The starting design is a nanobody (VHH) modelled against a proteinase inhibitor from Lamiales, where it rests mostly on loops and a few helical residues.

Target sequence: MSEPTWLPYPPCASSICMSSECCGLGKYETIWPGLLGKAAEEARAVILKGNPHVGVVIVPKDGGITDDFCCNRVWVFVDENNRVRRVPKVG

Starting nanobody: QLQLVESGGGLVQAGGSLRLSCTASGSTGDSGWFRQGPGKEREFVAYIEVSARITYYADSVKGRFTISRDNAKNTLYLQMNSLKSEDTAVYYCAAIDLDRNTYEYVWGKGTRVTVSS

Backbone model:
């Protein structure tokens, strides 16, 4: 079985980890429900302040995500007005 | 396409309790309850991951509200105890559709909760 080639950081931890339970709970924020509806740049700032170990990846309205789960990644889904349309969480 | 129907709203006196239900037409992922009070923006109330083991609550409802889910019935619940007048709002459930490759919440139409003093 061939291994996929990943681009640079952040690499995913494991396809076995399918929930935030795998992510060392209790030390840093992993979900930001209050950011729903906020501007994307505001959301990025709040997320990076709340968890220094994650990178933020903005997903535009027509974009997609990878089929994995990464504890050091937060997908921020936005609408056509660059507003957060899904509660950001590690994944 | 996933559809969500809330129920259980109504008029209740302060200090009382209500249980809201949200029945989904299919399998749901991470799900939550939001509310919108008169003249206010929609705000987060409670959130539950698909595993049903991880829950999150707004500070204003912690200790009074409990979110849960029954995946066999495709139903999300919000038990609201010790209700206050500031809990008056239209309550919306929201969920990710597990059967589609979408990244948007599907929203219900809402159920009204009025807490009288």
């Amino acid at each position: 079985m061939s291994e996929p080639t990943w681009l640079p950081y952040p690499p995913c931890a494991s396809s076995i980890c399918m929930s935030s339970e795998c992510c060392g709970l209790g030390k840093y924020e992993t979900i930001w429900p209050g950011l729903l509806g906020k501007a994307a740049e505001e959301a990025r700032a709040v997320i990076l302040k709340g968890n220094p170990h994650v990178g933020v990846v903005i997903v535009p309205k027509d974009g997609g995500i990878t089929d994995d789960f990464c504890c050091n990644r937060v997908w921020v889904f936005v609408d056509e007005n660059n507003r957060v349309r899904r509660v950001p969480k590690v994944g | 396409q996933l559809q969500l129907v809330e129920s259980g709203g109504g008029l209740v006196q302060a200090g009382g309790s209500l249980r809201l239900s949200c029945t989904a037409s299919g399998s749901t992922g991470d799900s939550g309850w939001f509310r919108q009070g008169p003249g206010k923006e929609r705000e987060f109330v409670a959130y539950i991951e698909v595993s049903a083991r991880i829950t999150y609550y707004a500070d204003s409802v912690k200790g009074r509200f409990t979110i849960s889910r029954d995946n066999a019935k495709n139903t999300l619940y919000l038990q609201m105890n010790s209700l206050k007048s500031e809990d008056t709002a239209v309550y919306y459930c929201a969920a990710i559709d597990l059967d589609r490759n979408t990244y948007e919440y599907v929203w219900g139409k809402g159920t009204r909760v009025t807490v009288s003093s």

All structures and outcomes here are computed rather than measured, with binding changes reflecting how a structure prediction model rates each variant's interface. Numbering is sequential along each chain, with no antibody scheme.

The binder's F34, F44, Y47, Y56 and W107 cover a hydrophobic patch made of target I31, P33, L36 and V87. Its CDR3 loop lies along target R85 to V87 and reaches I65 and F77. Binder D30 pairs with target K89, while binder E49, R53 and I54 meet target S20 and E21. Each variant mutates the template, meaning the best binder so far.

## Variant 1: E49D

Binder E49 hydrogen-bonds to target S20. Shortening it to aspartate is predicted to be very harmful, and the nanobody no longer docks convincingly. Since the charge is retained, reach may be the problem.

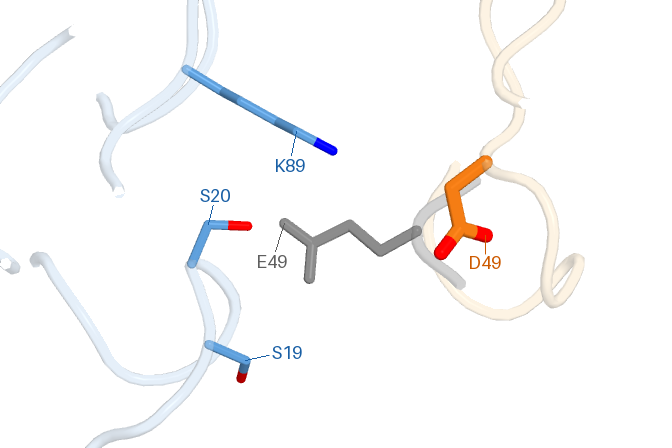
E49D near target S19, S20 and K89, with the old side chain gray, the new one orange and target residues blue. The close-ups each come from a single predicted structure, whose polar contacts are dashed; only those that persist from model to model count as bonds in the text.

## Variant 2: Y56F

Y56F removes the hydroxyl from a ring that rests against target I31. The mutation is predicted to be harmless, but offers no gain and is not kept. F56 still meets I31, suggesting that the ring does the work.

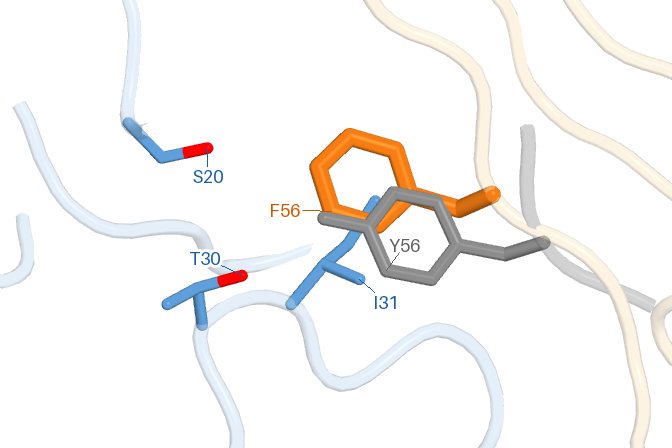
Y56F beside target S20, T30 and I31.

## Variant 3: E49S

E49S puts a small, neutral side chain in place of the glutamate bonded to target S20. The modelled interface deteriorates sharply, leaving no reliable placement. Serine can hydrogen-bond, but presumably lacks the length or charge to substitute here.

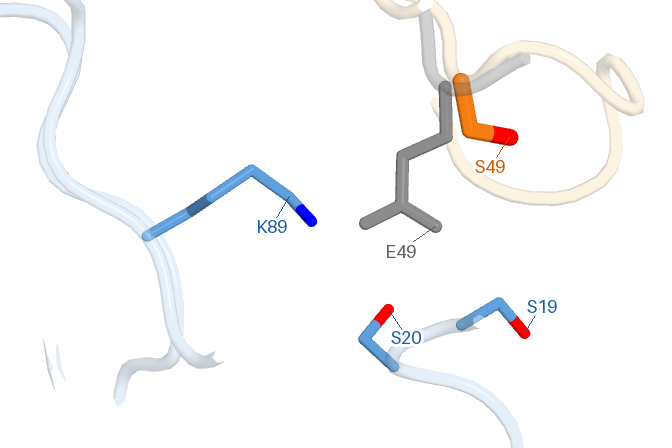
E49S overlaid on the template's pose, near target S19, S20 and K89.

## Variant 4: D30L, Y47W, Y105F

D30 forms a salt bridge with target K89, and Y47 covers target I31 and V87. Y105 lies against target L36, R86 and V87 and hydrogen-bonds to the V87 backbone. Mutating all three is predicted to diminish binding greatly. No dependable complex emerges, and the lost charge, larger ring or missing hydroxyl could each contribute.

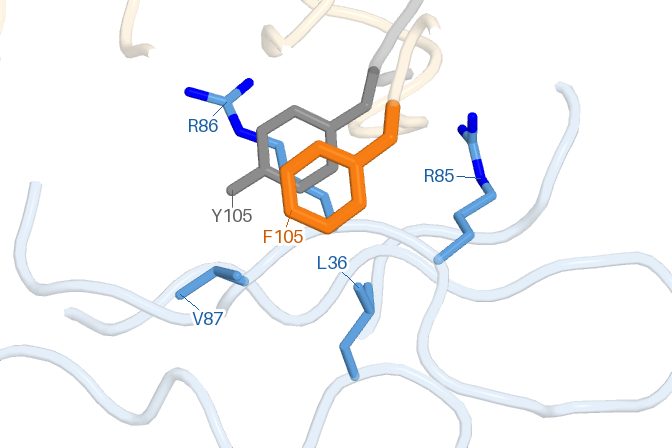
Y105F overlaid on the template's pose, with target L36 and R85 to V87.

## Variant 5: Y103F, E104L, Y105R

In CDR3, Y103 touches target G64, I65 and F77, E104 pairs with target R85, and Y105 contacts target L36, R86 and V87. With all three replaced, the modelled interaction gets much weaker and has no trustworthy geometry. Removing an acid and adding a base beside the target's arginines may cause repulsion, though no mutation is isolated.

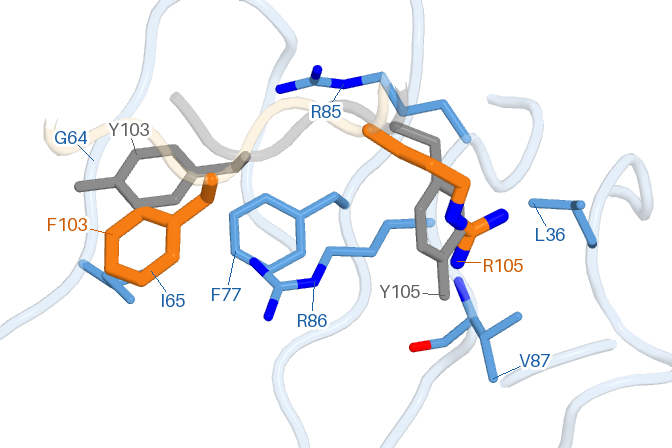
Y105R and Y103F overlaid on the template's pose, near target L36, I65, F77 and R85 to V87.

## Variant 6: Y105Q

Glutamine replaces the tyrosine lying across target L36, R86 and V87. The modelled interface improves, and this becomes the template.

Q105 retains only the R86 contact. Binder E49 gains a hydrogen bond to the target S20 backbone, and the binder T102 backbone bonds to target R85, which binder E104 releases. Losing the bulky ring may let the loop settle differently.

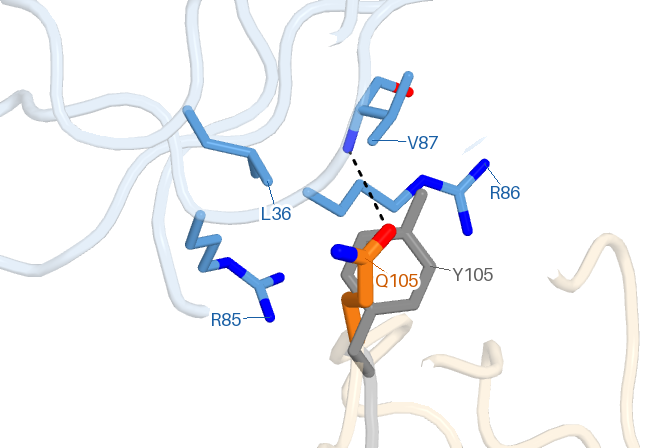
Y105Q among target L36, R85, R86 and V87.

## Variant 7: Y47F, E49Q, R53Q

Y47 sits on target I31 and V87, E49 now engages both target S20 and K89, and R53 pairs with target E21. The triple mutant is predicted to bind worse.

F47 adds target P33, and Q49 bonds to S20 and touches I31, but the salt bridges from positions 49 and 53 vanish. Extra packing apparently fails to compensate, although the effects cannot be separated.

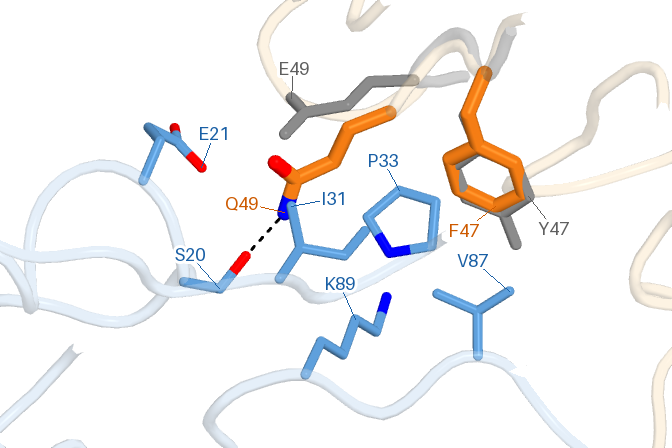
E49Q and Y47F near target S20, I31, P33, V87 and K89, with the old binder overlaid on the new pose.

## Variant 8: D30Q

D30Q swaps the acid paired with target K89 for a longer, neutral amide. This is predicted to be strongly harmful, and the binder's position becomes uncertain. The salt bridge probably helps anchor the complex.

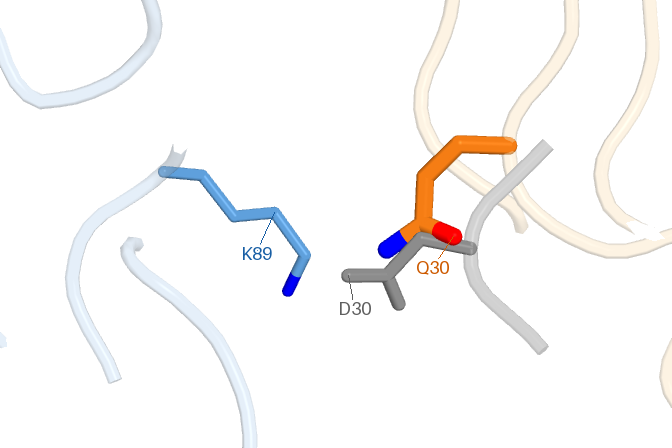
D30Q beside target K89.

## Variant 9: S51A, Y103L, Q105F

S51 has no stable partner, Y103 rests on target I65 and F77, and Q105 touches target R86. Together, the mutations make the modelled interaction weaker.

A51 grazes target S19 and E21, L103 meets F77 and R86 but leaves I65, and F105 covers R86 and V87. Binder E49 also loses its bond to the target S20 backbone. Poorer coverage of I65 and the return of a ring at 105 are both plausible causes.

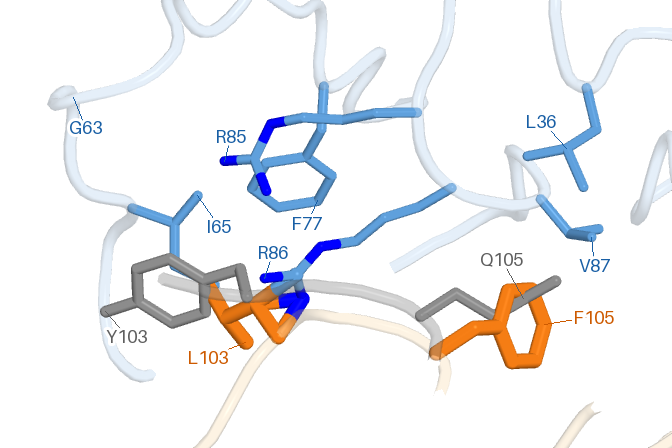
Y103L and Q105F with target I65, F77, R86 and V87.

## Variant 10: E49Y

Tyrosine replaces the glutamate that hydrogen-bonds to target S20 and pairs with K89. The variant is predicted to bind far worse and finds no convincing orientation. A large neutral ring probably suits this polar spot poorly.

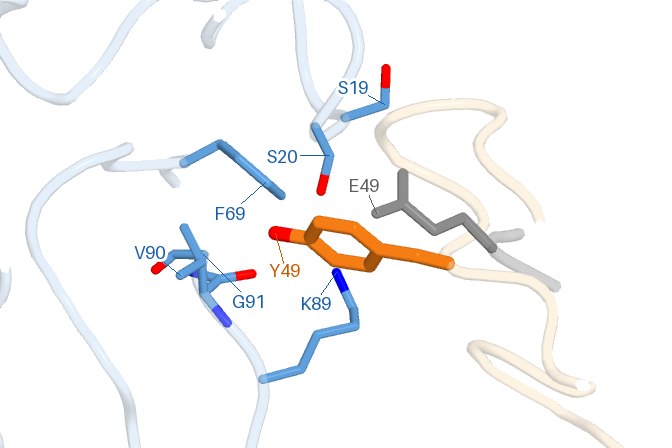
E49Y overlaid on the template's pose, near target S20, F69 and K89.

## Variant 11: E49D, I96D, Q105A

E49 engages target S20 and K89, while I96 and Q105 both lean on target R86. The combination is predicted to be harmless, and the template stays.

D49 has no lasting contact, D96 remains against R86, and A105 touches target L36 and forms a backbone-to-backbone hydrogen bond with target R85. The contacts of position 49 therefore seem dispensable in some settings.

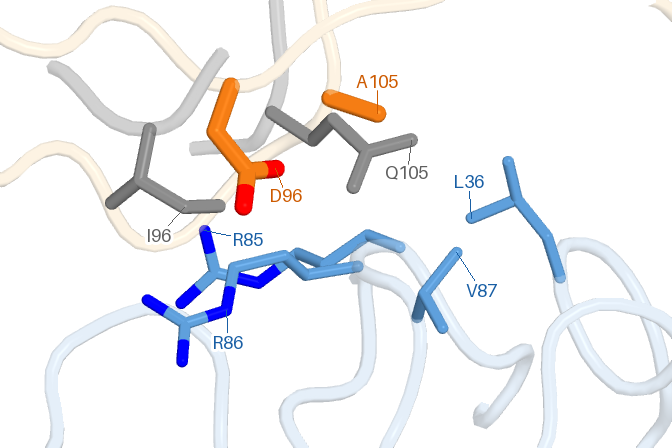
Q105A and I96D near target L36 and R85 to V87.

## Variant 12: E49D with Q105

E49D now comes alone, shortening the partner of target S20 and K89 in the Q105 template. The modelled interface deteriorates severely, with no reliable docking. This implies that I96D, Q105A or both offset the shorter acid in variant 11.

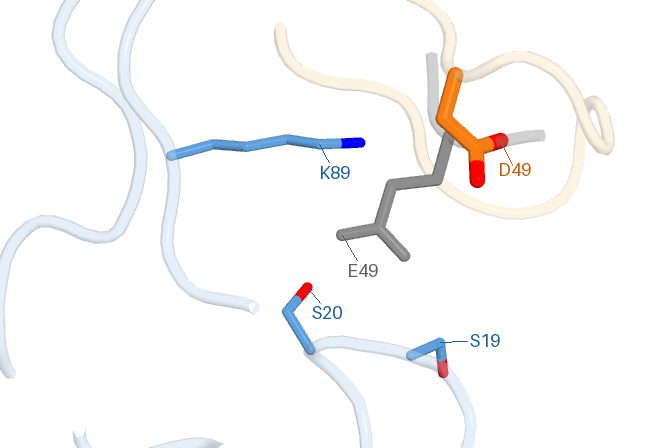
E49D with target S19, S20 and K89.

## Variant 13: I96E

I96E puts an acid where isoleucine touches target R86. It is predicted to boost binding and is carried into the template.

E96 keeps the R86 contact and takes over binder E49's salt bridge to target K89. Binder Y47 reaches target P33, and both binder E104 and the Y103 backbone engage target R85. Glutamate likely suits this basic stretch because its methylenes can pack while its carboxylate reaches the lysine.

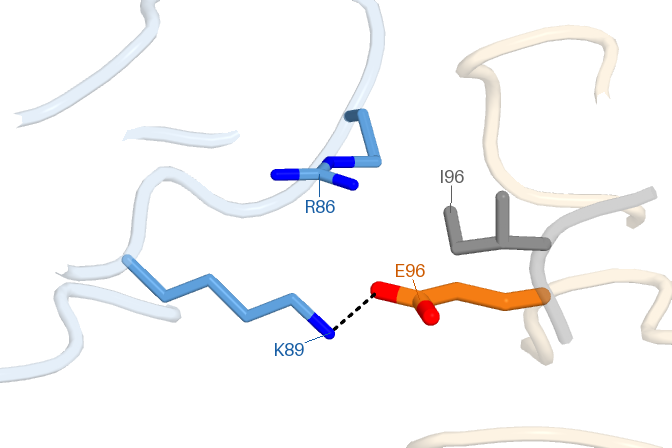
I96E with target R86 and K89.

## Variant 14: R53K

R53K preserves the positive charge that pairs with target E21. Predicted binding is essentially unchanged, so the template keeps arginine. K53 only brushes E21, suggesting that this salt bridge contributes little.

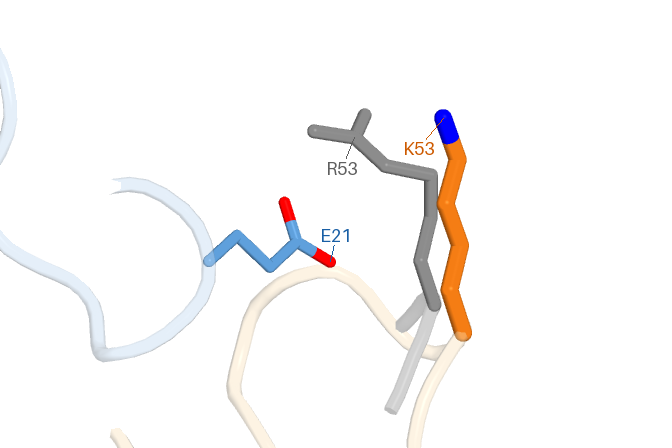
R53K beside target E21.

## Variant 15: Y47F, E96V, Y103R

Y47 covers target I31, P33 and V87, and E96 engages target R86 and K89. Y103 lies on target I65 and F77, with its backbone bonded to R85. Changing all three is predicted to be very harmful.

F47 loses P33, V96 cannot pair with K89, and R103 keeps its packing but shifts its backbone bond to R86. Binder Q105 also lets go of target L36 and R85. A more positive CDR3 facing a basic surface is a likely cause, though no single mutation can be blamed.

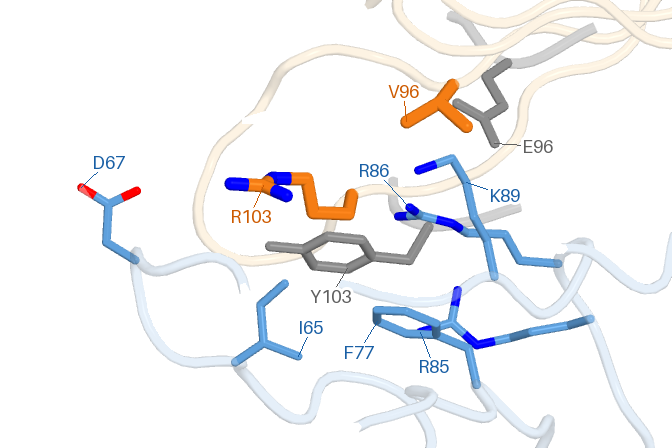
Y103R and E96V near target I65, F77, R85, R86 and K89.

## Variant 16: S51N

In this template, S51 hydrogen-bonds to target E21. Asparagine leaves the modelled interaction about as strong and is not adopted. N51 hardly reaches E21, and binder E96 slips off target R86, so neither contact looks decisive.

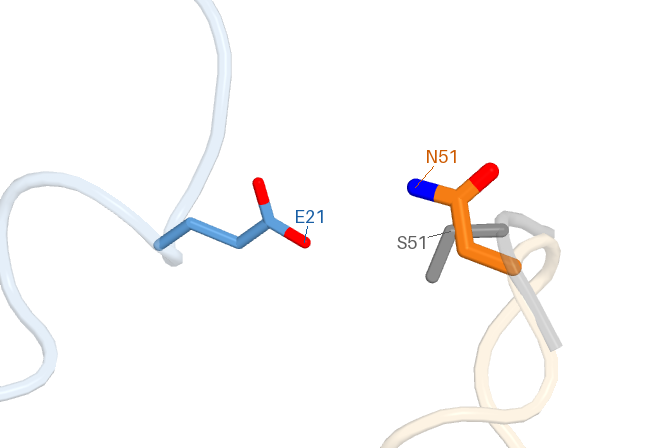
S51N beside target E21.

## Variant 17: R53G, I54K, Q105A

R53 pairs with target E21, and I54 rests against it. Q105 now touches target L36, R86 and V87 and bonds to the backbones of R85 and V87. The set is predicted to be helpful, and all three mutations enter the template.

Neither G53 nor K54 holds a contact, and binder E49 loses its bond to target S20. A105 keeps L36 and the backbone bond to R85. These losses do not explain the gain, and its source among the mutations is unresolved.

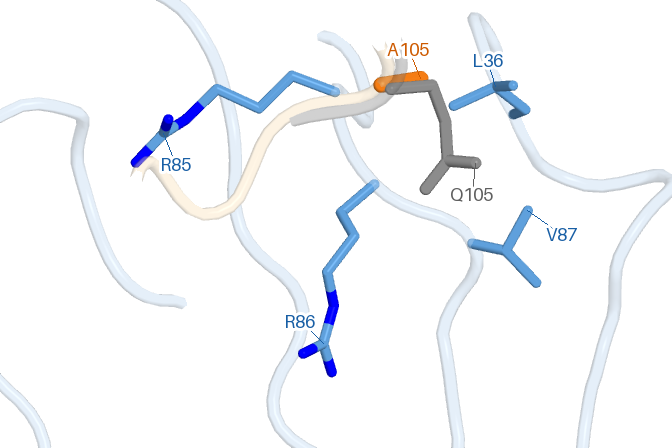
Q105A among target L36, R85, R86 and V87.

## Variant 18: K54R

K54, which has no regular target partner, becomes arginine. The mutation is predicted to be neutral, and lysine stays. R54 only skims target S20, E21 and T30, as might be expected at the rim of an interface.

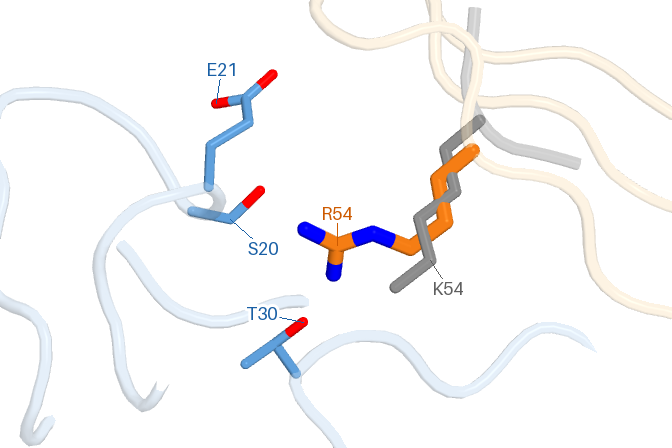
K54R near target S20, E21 and T30.

## Variant 19: Y47R

Arginine replaces the ring spanning target I31, P33 and V87. The modelled interaction gets far weaker, and no credible arrangement remains. The likely cost is trading aromatic packing for a charge on a hydrophobic patch.

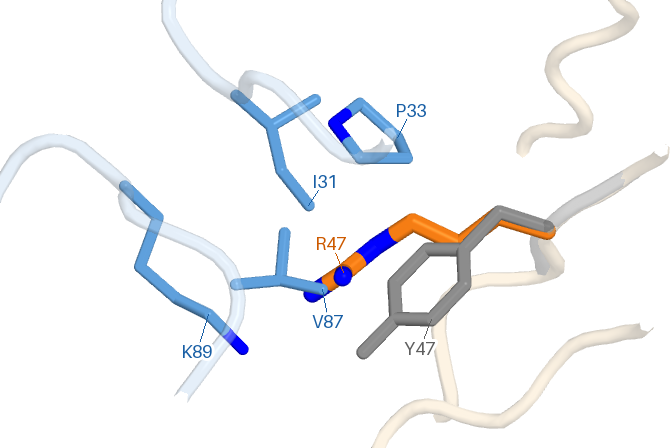
Y47R overlaid on the template's pose, with target I31, P33, V87 and K89.

## The resulting design

The best design is variant 17, which carries R53G, I54K, I96E and Y105A relative to the start. It is predicted to bind far better than the starting nanobody, with moderate confidence in the modelled interface.

Final sequence: QLQLVESGGGLVQAGGSLRLSCTASGSTGDSGWFRQGPGKEREFVAYIEVSAGKTYYADSVKGRFTISRDNAKNTLYLQMNSLKSEDTAVYYCAAEDLDRNTYEAVWGKGTRVTVSS

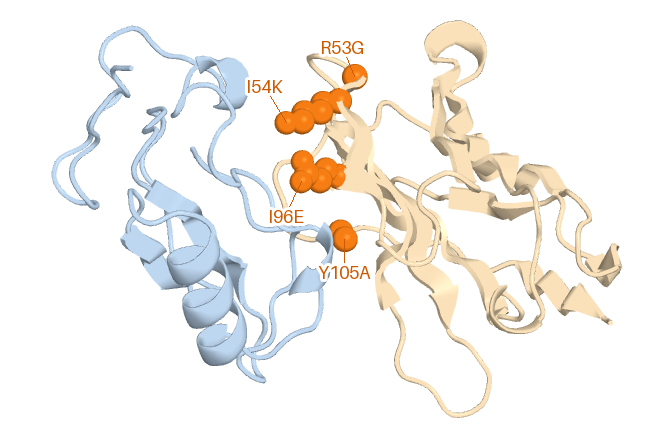
The final complex, with the target pale blue, the binder pale orange and side chains that differ from the start as orange spheres.

The predictions favor aromatic cover for target I31, P33, L36 and V87, supplied by binder F34, F44, Y47, Y56 and W107. Of these, only 47 and 56 are varied: phenylalanine serves at 56, and arginine should be avoided at 47. Binder Y103 covers target I65 and F77, though its replacements appear only in combinations.

Opposite target K89, the predictions favor acids, with aspartate at binder position 30 and glutamate at 96. CDR3 holds target R85 through backbone hydrogen bonds, and glutamine or alanine at 105 suits that arrangement. Both combinations that add arginine to this loop while removing an acid fare badly.

Binder E49 is safest retained: it has no steady contact in the final model, but every lone replacement tried is predicted to be very harmful. Binder positions 51, 53 and 54, near target E21, appear to leave the most room for variation.